A binder for this site on GSK3-beta interaction protein, from birds of the Neognathae, had to cover a largely helical surface where leucines and aromatic rings lay among charged side chains. The chemical problem was to shield the oily groups from water while leaving the charges paired or solvated.

The target sequence, possibly one domain of the protein, was: METDCSPMELTNNTESEEDSDYRDFEEADVKDMRLEAEAVVNDVLFAVSNMFVSKTLPCAEDVAYINVETRERGRYCVELTDSGLRVVAYDFDQTDDSLQNPYHETVYSLLDTLSPAYREVFGNALLQRLEALKRDSQS

The starting design, a 66-residue minibinder with two helices facing the target, was: SNFFLKKIKEKKILKTYVKILHKIIKIEKLIKTGSGVSKKEIEKMIDEALEILKKAMKENKELENQ

In silico complex, binder last:
Amino acid sequence: METDCSPMELTNNTESEEDSDYRDFEEADVKDMRLEAEAVVNDVLFAVSNMFVSKTLPCAEDVAYINVETRERGRYCVELTDSGLRVVAYDFDQTDDSLQNPYHETVYSLLDTLSPAYREVFGNALLQRLEALKRDSQS
Amino acid sequence: SNFFLKKIKEKKILKTYVKILHKIIKIEKLIKTGSGVSKKEIEKMIDEALEILKKAMKENKELENQ
């Protein structure tokens, strides 16, 4: 909210307007697991109660975390890496190094394990979409 | 044994659902772009996807009843 933001010039005297993180952003490689995590969420959000990329757990170029709440109201924190997806905690924005949950190759496989309703919801959603396409195509 | 076979069938059903999702996205894109694909070809793609999906959904229900 920048209602009056133009007036604050005090920091201009510091001469460090670019900030130290400028180099990090310019040298960031193209591999950004946060972007991969957002794509994963968009693919399956329709079949869960809530899902979003964690903003409090540290992301790196090779790891991101996704919070998931299933329709059964189970809460999970999911780690996404090149090895796949695995549950790392049974609540949002947490990791538990004592857990040794297996990796899943796809988010679909993960959700099928966590949510008994997932596969039924998935199939029903596909059917509804195809039947709508059929009705529209027959106009 | 039987529980192991059930898990294999469940994974197969899930893979089929993902393939159907990708077919739906392709069909939606073809309709939106108005590419040279005829209306009859679009309807055939939809019907083929419906047949495959309904068979997988029936198999899924049978697994749930075991």

All structures and binding outcomes here were computed, and none was measured. Each trial made swaps in the reference, meaning the best design so far.

Trial 1 swapped Y to K at position 17 and M to I at position 57, and the design was predicted to bind better. On the binder's first helix, Y17 had spread across target R119, F122, G123 and L126, whereas lysine kept only F122. On the second helix, I57 retained methionine's contacts with target G123 and L127 but gave up N124. Binder L14 and L21 gained contacts with target S109 and Y108, respectively, while binder E10 lost its salt bridge to target R119. The helices may have settled more comfortably, though the contacts alone did not explain the gain. Both swaps entered the reference.

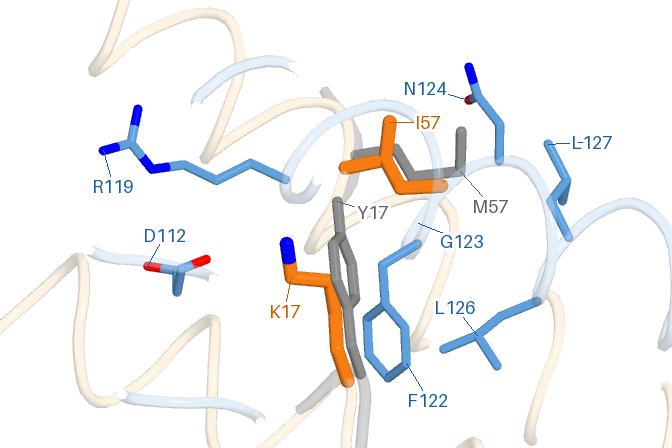
Y to K at position 17 and M to I at position 57 near target R119, F122, G123 and L127, with old side chains gray, new ones orange and target residues blue. Throughout, dashed lines are the polar contacts of just the one model drawn; the description keeps to bonds found in a majority of the models.

In trial 2, L to H at position 21 and K to F at position 26 were predicted to stabilize the complex. Histidine preserved leucine's contacts with target Y108, F122 and L126, reached F46, and hydrogen-bonded to both the side chain and backbone of D43. Binder H22 also gained a hydrogen bond to target Y108. A ring with polar nitrogens plausibly suited this border between aromatic and acidic groups. Position 26 made no lasting contact in either form, but its contribution was not tested separately. Both swaps were carried forward.

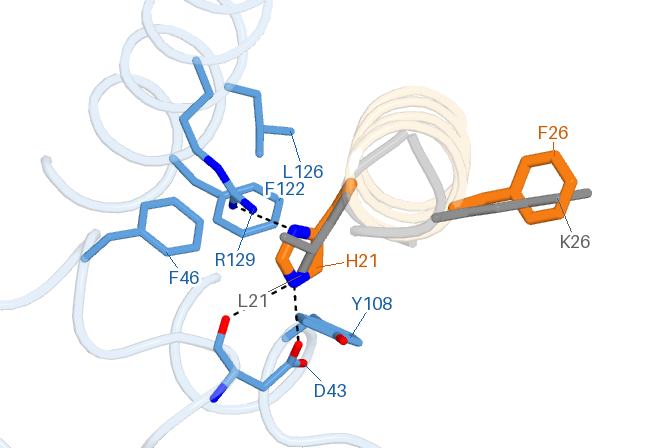
L to H at position 21 and K to F at position 26, with target D43, F46, Y108 and F122.

Trial 3 combined V to I at position 18 with E to G at position 43 and was predicted to bind worse. Isoleucine leaned on target Y108 just as valine had. Glycine gave up a faint contact with target S137 and Q138, and binder K39 lost its hydrogen bond to the S137 backbone. Glycine's flexibility may have loosened the second helix. The reference stayed unchanged.

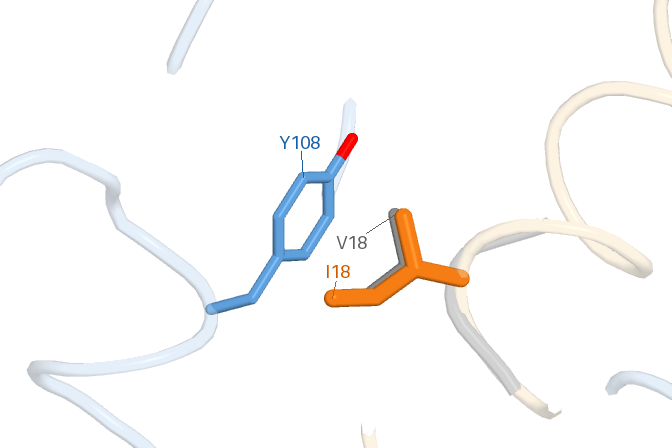
V to I at position 18 beside target Y108.

Swapping E to D at position 28 and A to Q at position 49 in trial 4 was predicted to destabilize the complex. Binder E28 had formed a salt bridge with target R129 while lying against L133. Aspartate, one methylene shorter, kept only the L133 contact, suggesting that the charge needed glutamate's reach. Binder Q49 still met target L130, as alanine had. Neither swap was kept.

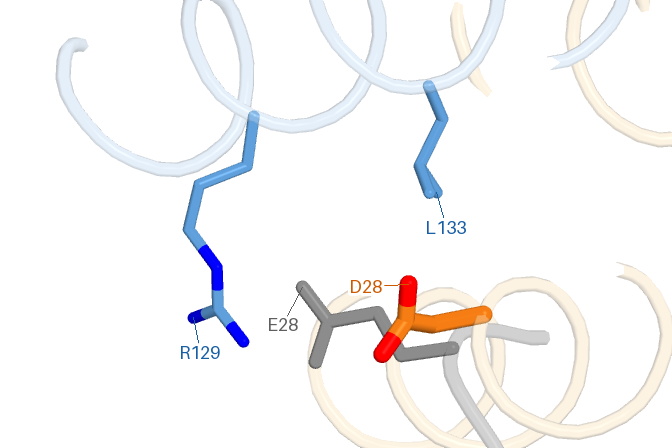
E to D at position 28 with target R129 and L133.

Trial 5 introduced H to R at position 21 and I to F at position 46, and predicted binding was far worse. Arginine traded histidine's side-chain hydrogen bond to target D43 for a salt bridge and lost touch with Y108. Binder F46 added target L130 to isoleucine's contacts with L133 and K134. A poorer fit of either larger side chain may have outweighed the new interactions, and both were discarded.

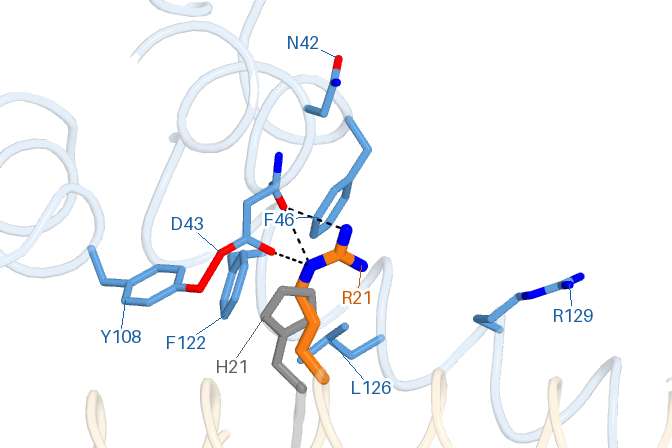
H to R at position 21 among target D43, F46, Y108 and R129.

With V to L at position 18 and E to D at position 43, trial 6 was predicted to bind worse. Leucine stayed against target Y108, and the new aspartate hydrogen-bonded to target S137. Salt bridges appeared elsewhere, but hydrogen bonds from binder H21 to target D43 and from binder H22 to target Y108 disappeared. Disturbing the histidines may have cost more than the charge pairs returned, and the reference stood.

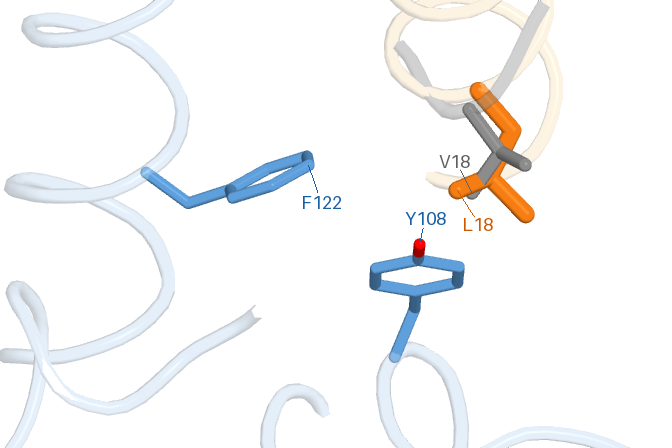
V to L at position 18 near target Y108 and F122.

Trial 7 paired V to I at position 18 with I to W at position 20 and was predicted to destabilize the complex greatly. The original residues had touched target Y108 and L126, respectively. The variant could not be placed reliably on the target, so its contacts were unknown. Because I18 had accompanied a smaller setback in trial 3, tryptophan's bulk was a reasonable but unproven suspect. Both swaps were dropped.

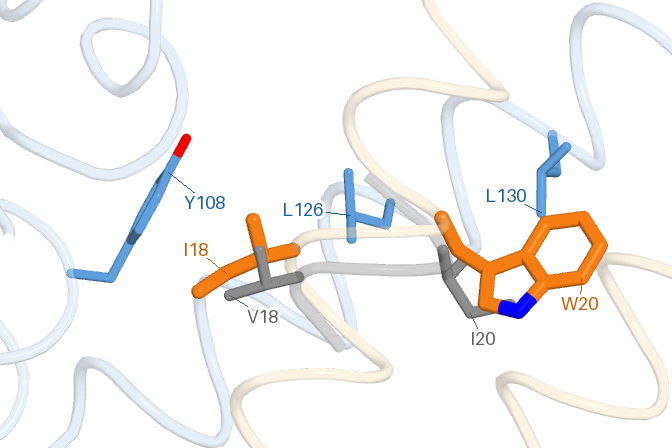
V to I at position 18 and I to W at position 20, with target Y108, L126 and L130.

In trial 8, E to D at position 10 and A to D at position 49 left predicted binding essentially unchanged. Binder D10 formed a salt bridge with target R119, which glutamate had only grazed, while binder D49 remained against target L130. The new charge pair might have offset the cost of an acid beside a leucine, or both swaps might have mattered little. The reference was retained.

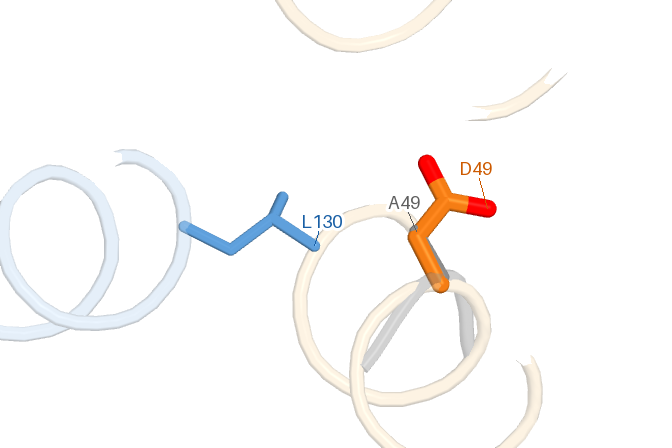
A to D at position 49 beside target L130.

Trial 9 swapped T to K at position 33 and N to D at position 60, which together were predicted to stabilize the complex. Position 33 had no persistent target contact before or after. Binder D60 came just within reach of target R119, and binder L53 gained a contact with target L130. Attraction between the acid and the arginine may have helped, but these small changes offered no firm explanation. Both swaps joined the reference.

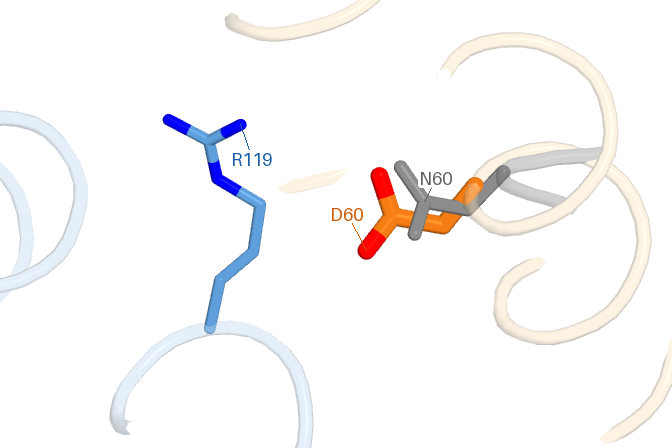
N to D at position 60 near target R119.

Trial 10, with E to G at position 10 and H to E at position 22, was predicted to bind far worse. In the updated reference, binder E10 formed a salt bridge with target R119, and binder H22 hydrogen-bonded to target Y108. Neither replacement held on to the target, and binder H21 also lost its hydrogen bond to target D43. The first helix had apparently been stripped of useful polar anchors, and the swaps were rejected.

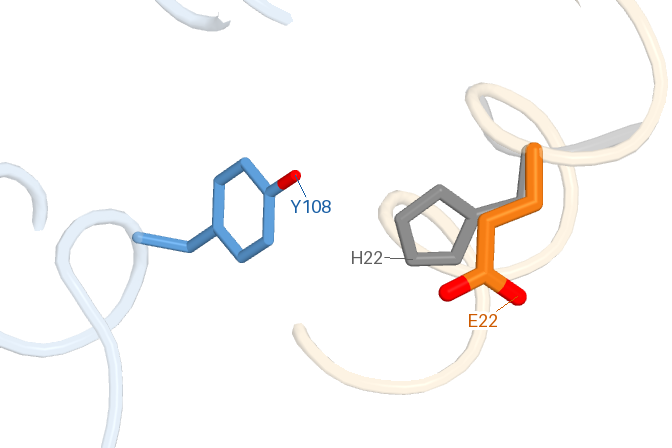
H to E at position 22 beside target Y108.

For trial 11, K to N at position 17 and I to L at position 46 were predicted to destabilize the complex sharply. The reference's K17 hydrogen-bonded to the backbone of target R119 and lay along F122 and G123, but the shorter asparagine reached only F122. Leucine at binder position 46 kept target L133 and K134 while losing L130. Length at one position and branching at the other may both have mattered. Neither swap was adopted.

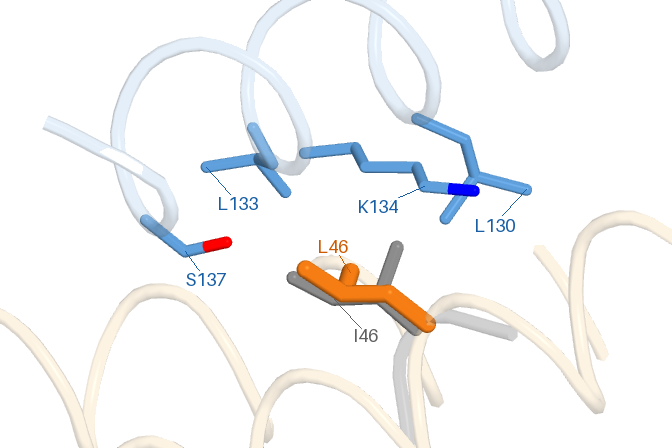
I to L at position 46 with target L130, L133 and K134.

Trial 12 changed L to H at position 14 and H to R at position 21, giving far worse predicted binding. Binder H14 kept target Y108 but shifted from S109 and D112 to Y118 and F122. Binder R21 again paired with target D43 and lost Y108, this time also sitting near the positive charge of target R129. The hydrogen bond from binder H22 to target Y108 vanished too. Both arginine variants had fared badly, consistent with a preference for histidine, although each carried a second swap. The reference remained.

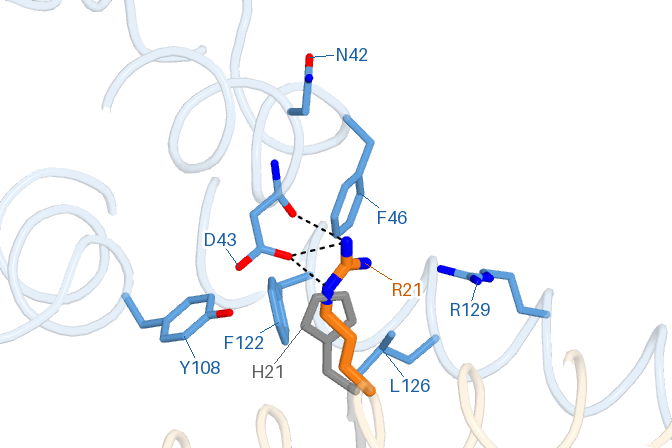
H to R at position 21 with target D43, Y108, F122 and R129.

In trial 13, I to E at position 20 and K to Q at position 54 were predicted to destabilize the complex severely. Binder I20 had skimmed target L126 and L130, and binder K54 had rested on target L127. No dependable arrangement of the complex emerged, leaving no new contacts to interpret. Placing a carboxylate beside those leucines could have been costly, since charges resist losing their water. The variant was set aside.

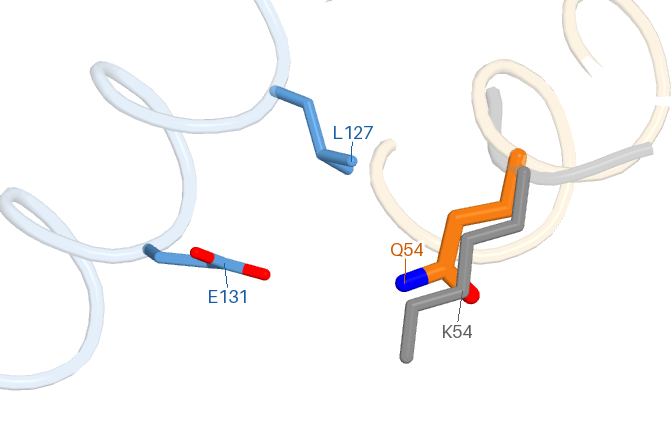
K to Q at position 54 near target L127 and E131.

Trial 14 swapped I to P at position 27 and I to N at position 46 and was predicted to bind far worse. Proline lost a light touch on target L133, and neighboring binder E28 lost both that leucine and its salt bridge to target R129. Binder N46 kept target L130 but let go of L133 and K134. Proline, lacking a backbone NH, probably distorted the helix, while asparagine offered a polar group to an oily patch. Neither was retained.

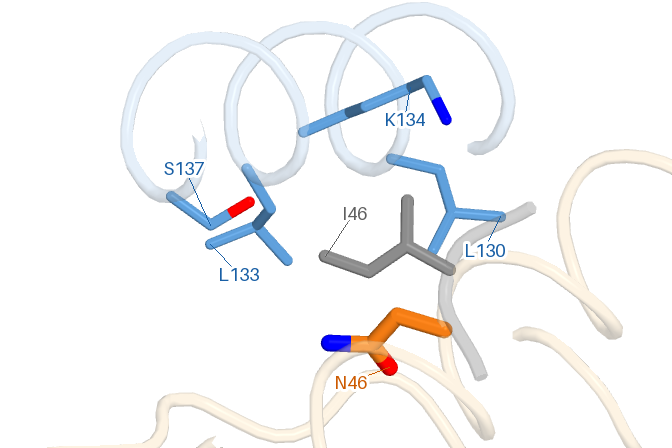
I to N at position 46 with target L130, L133 and K134.

A large predicted destabilization followed L to M at position 50 and I to T at position 57 in trial 15. Methionine kept target L130 and added L127, but threonine lost isoleucine's contacts with target G123 and L127. Binder L53 also slipped off target L130. The smaller, more polar threonine may have left part of the hydrophobic surface uncovered. The reference was kept.

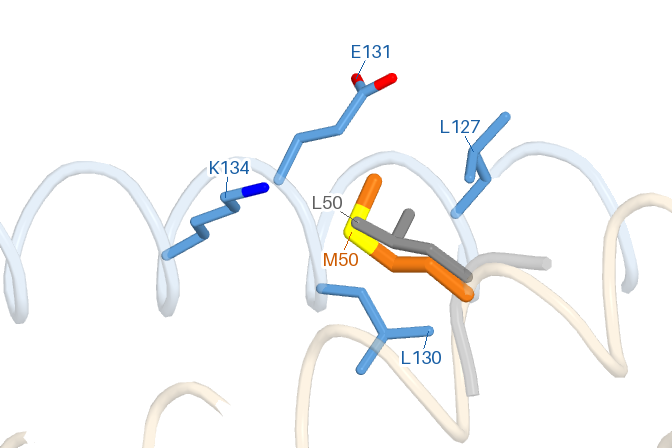
L to M at position 50 beside target L127 and L130.

Trial 16 made the swaps I to L at position 8 and K to Y at position 17, and the design was predicted to bind far worse. Position 8 had no consistent target contact either way. The restored tyrosine covered target R119, F122, G123 and L126 but lacked lysine's hydrogen bond to the R119 backbone, and binder I57 lost target G123. As in trial 1, the lysine design came out ahead, suggesting that broader contact need not mean better fit. Both swaps were discarded.

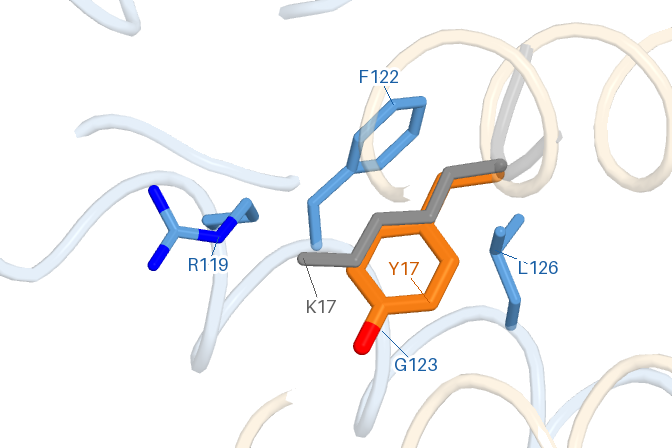
K to Y at position 17 with target R119, F122, G123 and L126.

In trial 17, I to W at position 46 and L to Y at position 53 were predicted to destabilize the complex greatly. Tryptophan hydrogen-bonded to the backbone of target L130 but lost L133, while tyrosine kept leucine's partners, target L126, L127 and L130. Binder D47 lost its salt bridge to target K134, and binder K17 its hydrogen bond to target R119. The large rings may have pushed other groups out of position, and neither was carried forward.

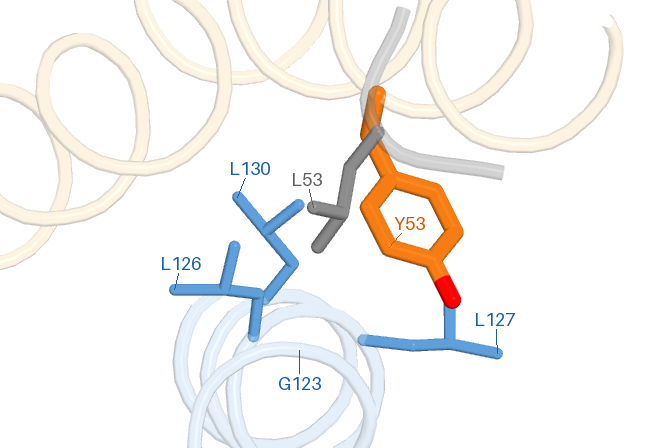
L to Y at position 53 among target L126, L127 and L130.

Trial 18 combined I to V at position 46 with L to K at position 50 and was predicted to bind worse. Valine preserved the contacts with target L130, L133 and K134. Lysine kept target L130 and reached E131, but brought its positive charge close to target K134, and binder L53 lost target L130. Repulsion and thinner hydrophobic cover were plausible causes. The reference did not change.

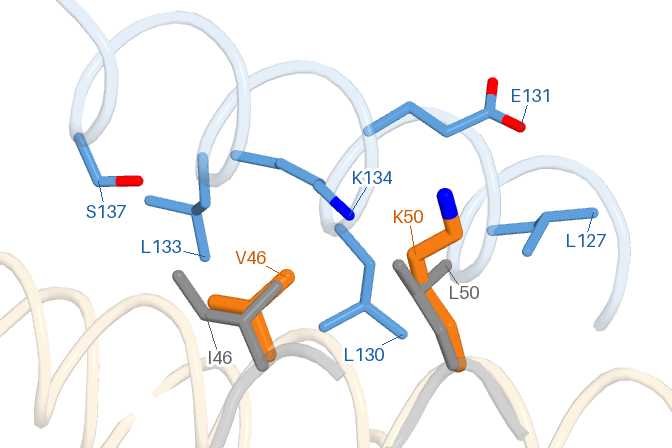
I to V at position 46 and L to K at position 50, with target L130, E131, L133 and K134.

The best design overall came from trial 9 and carried K17, H21, F26, K33, I57 and D60. It was predicted to bind far better than the start, with a confidently modelled interface.

Its sequence was: SNFFLKKIKEKKILKTKVKIHHKIIFIEKLIKKGSGVSKKEIEKMIDEALEILKKAIKEDKELENQ

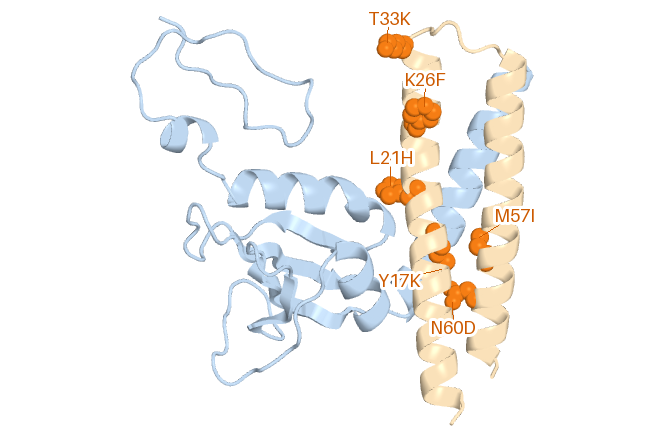
The whole final complex, with the target pale blue, the binder pale orange and side chains that differ from the start as orange spheres.

The predictions favored a binder that covered target L126, L127, L130 and L133 with medium-sized aliphatic side chains, supplied by binder I24, I46, L50, L53 and I57. Around target Y108 and F122, they favored binder L14 and V18 together with polar residues of suitable shape: H21 bonding to target D43, H22 to target Y108, and K17 to the backbone of target R119. Binder acids E10, E28 and D47 bordered this core, pairing with target R119, R129 and K134, respectively.

Because swaps came in pairs, each preference remained an inference. The designs predicted to fare worse had put bulky rings at binder positions 17, 20, 46 or 53, arginine at 21, a larger side chain at 18, leucine at 46, or polar groups at 20, 46, 50 or 57. Others had shortened K17 or E28, replaced H22 with an acid, or introduced glycine or proline into a helix. Across the site, the predictions favored side chains of the right reach and shape over those that simply touched more of the target.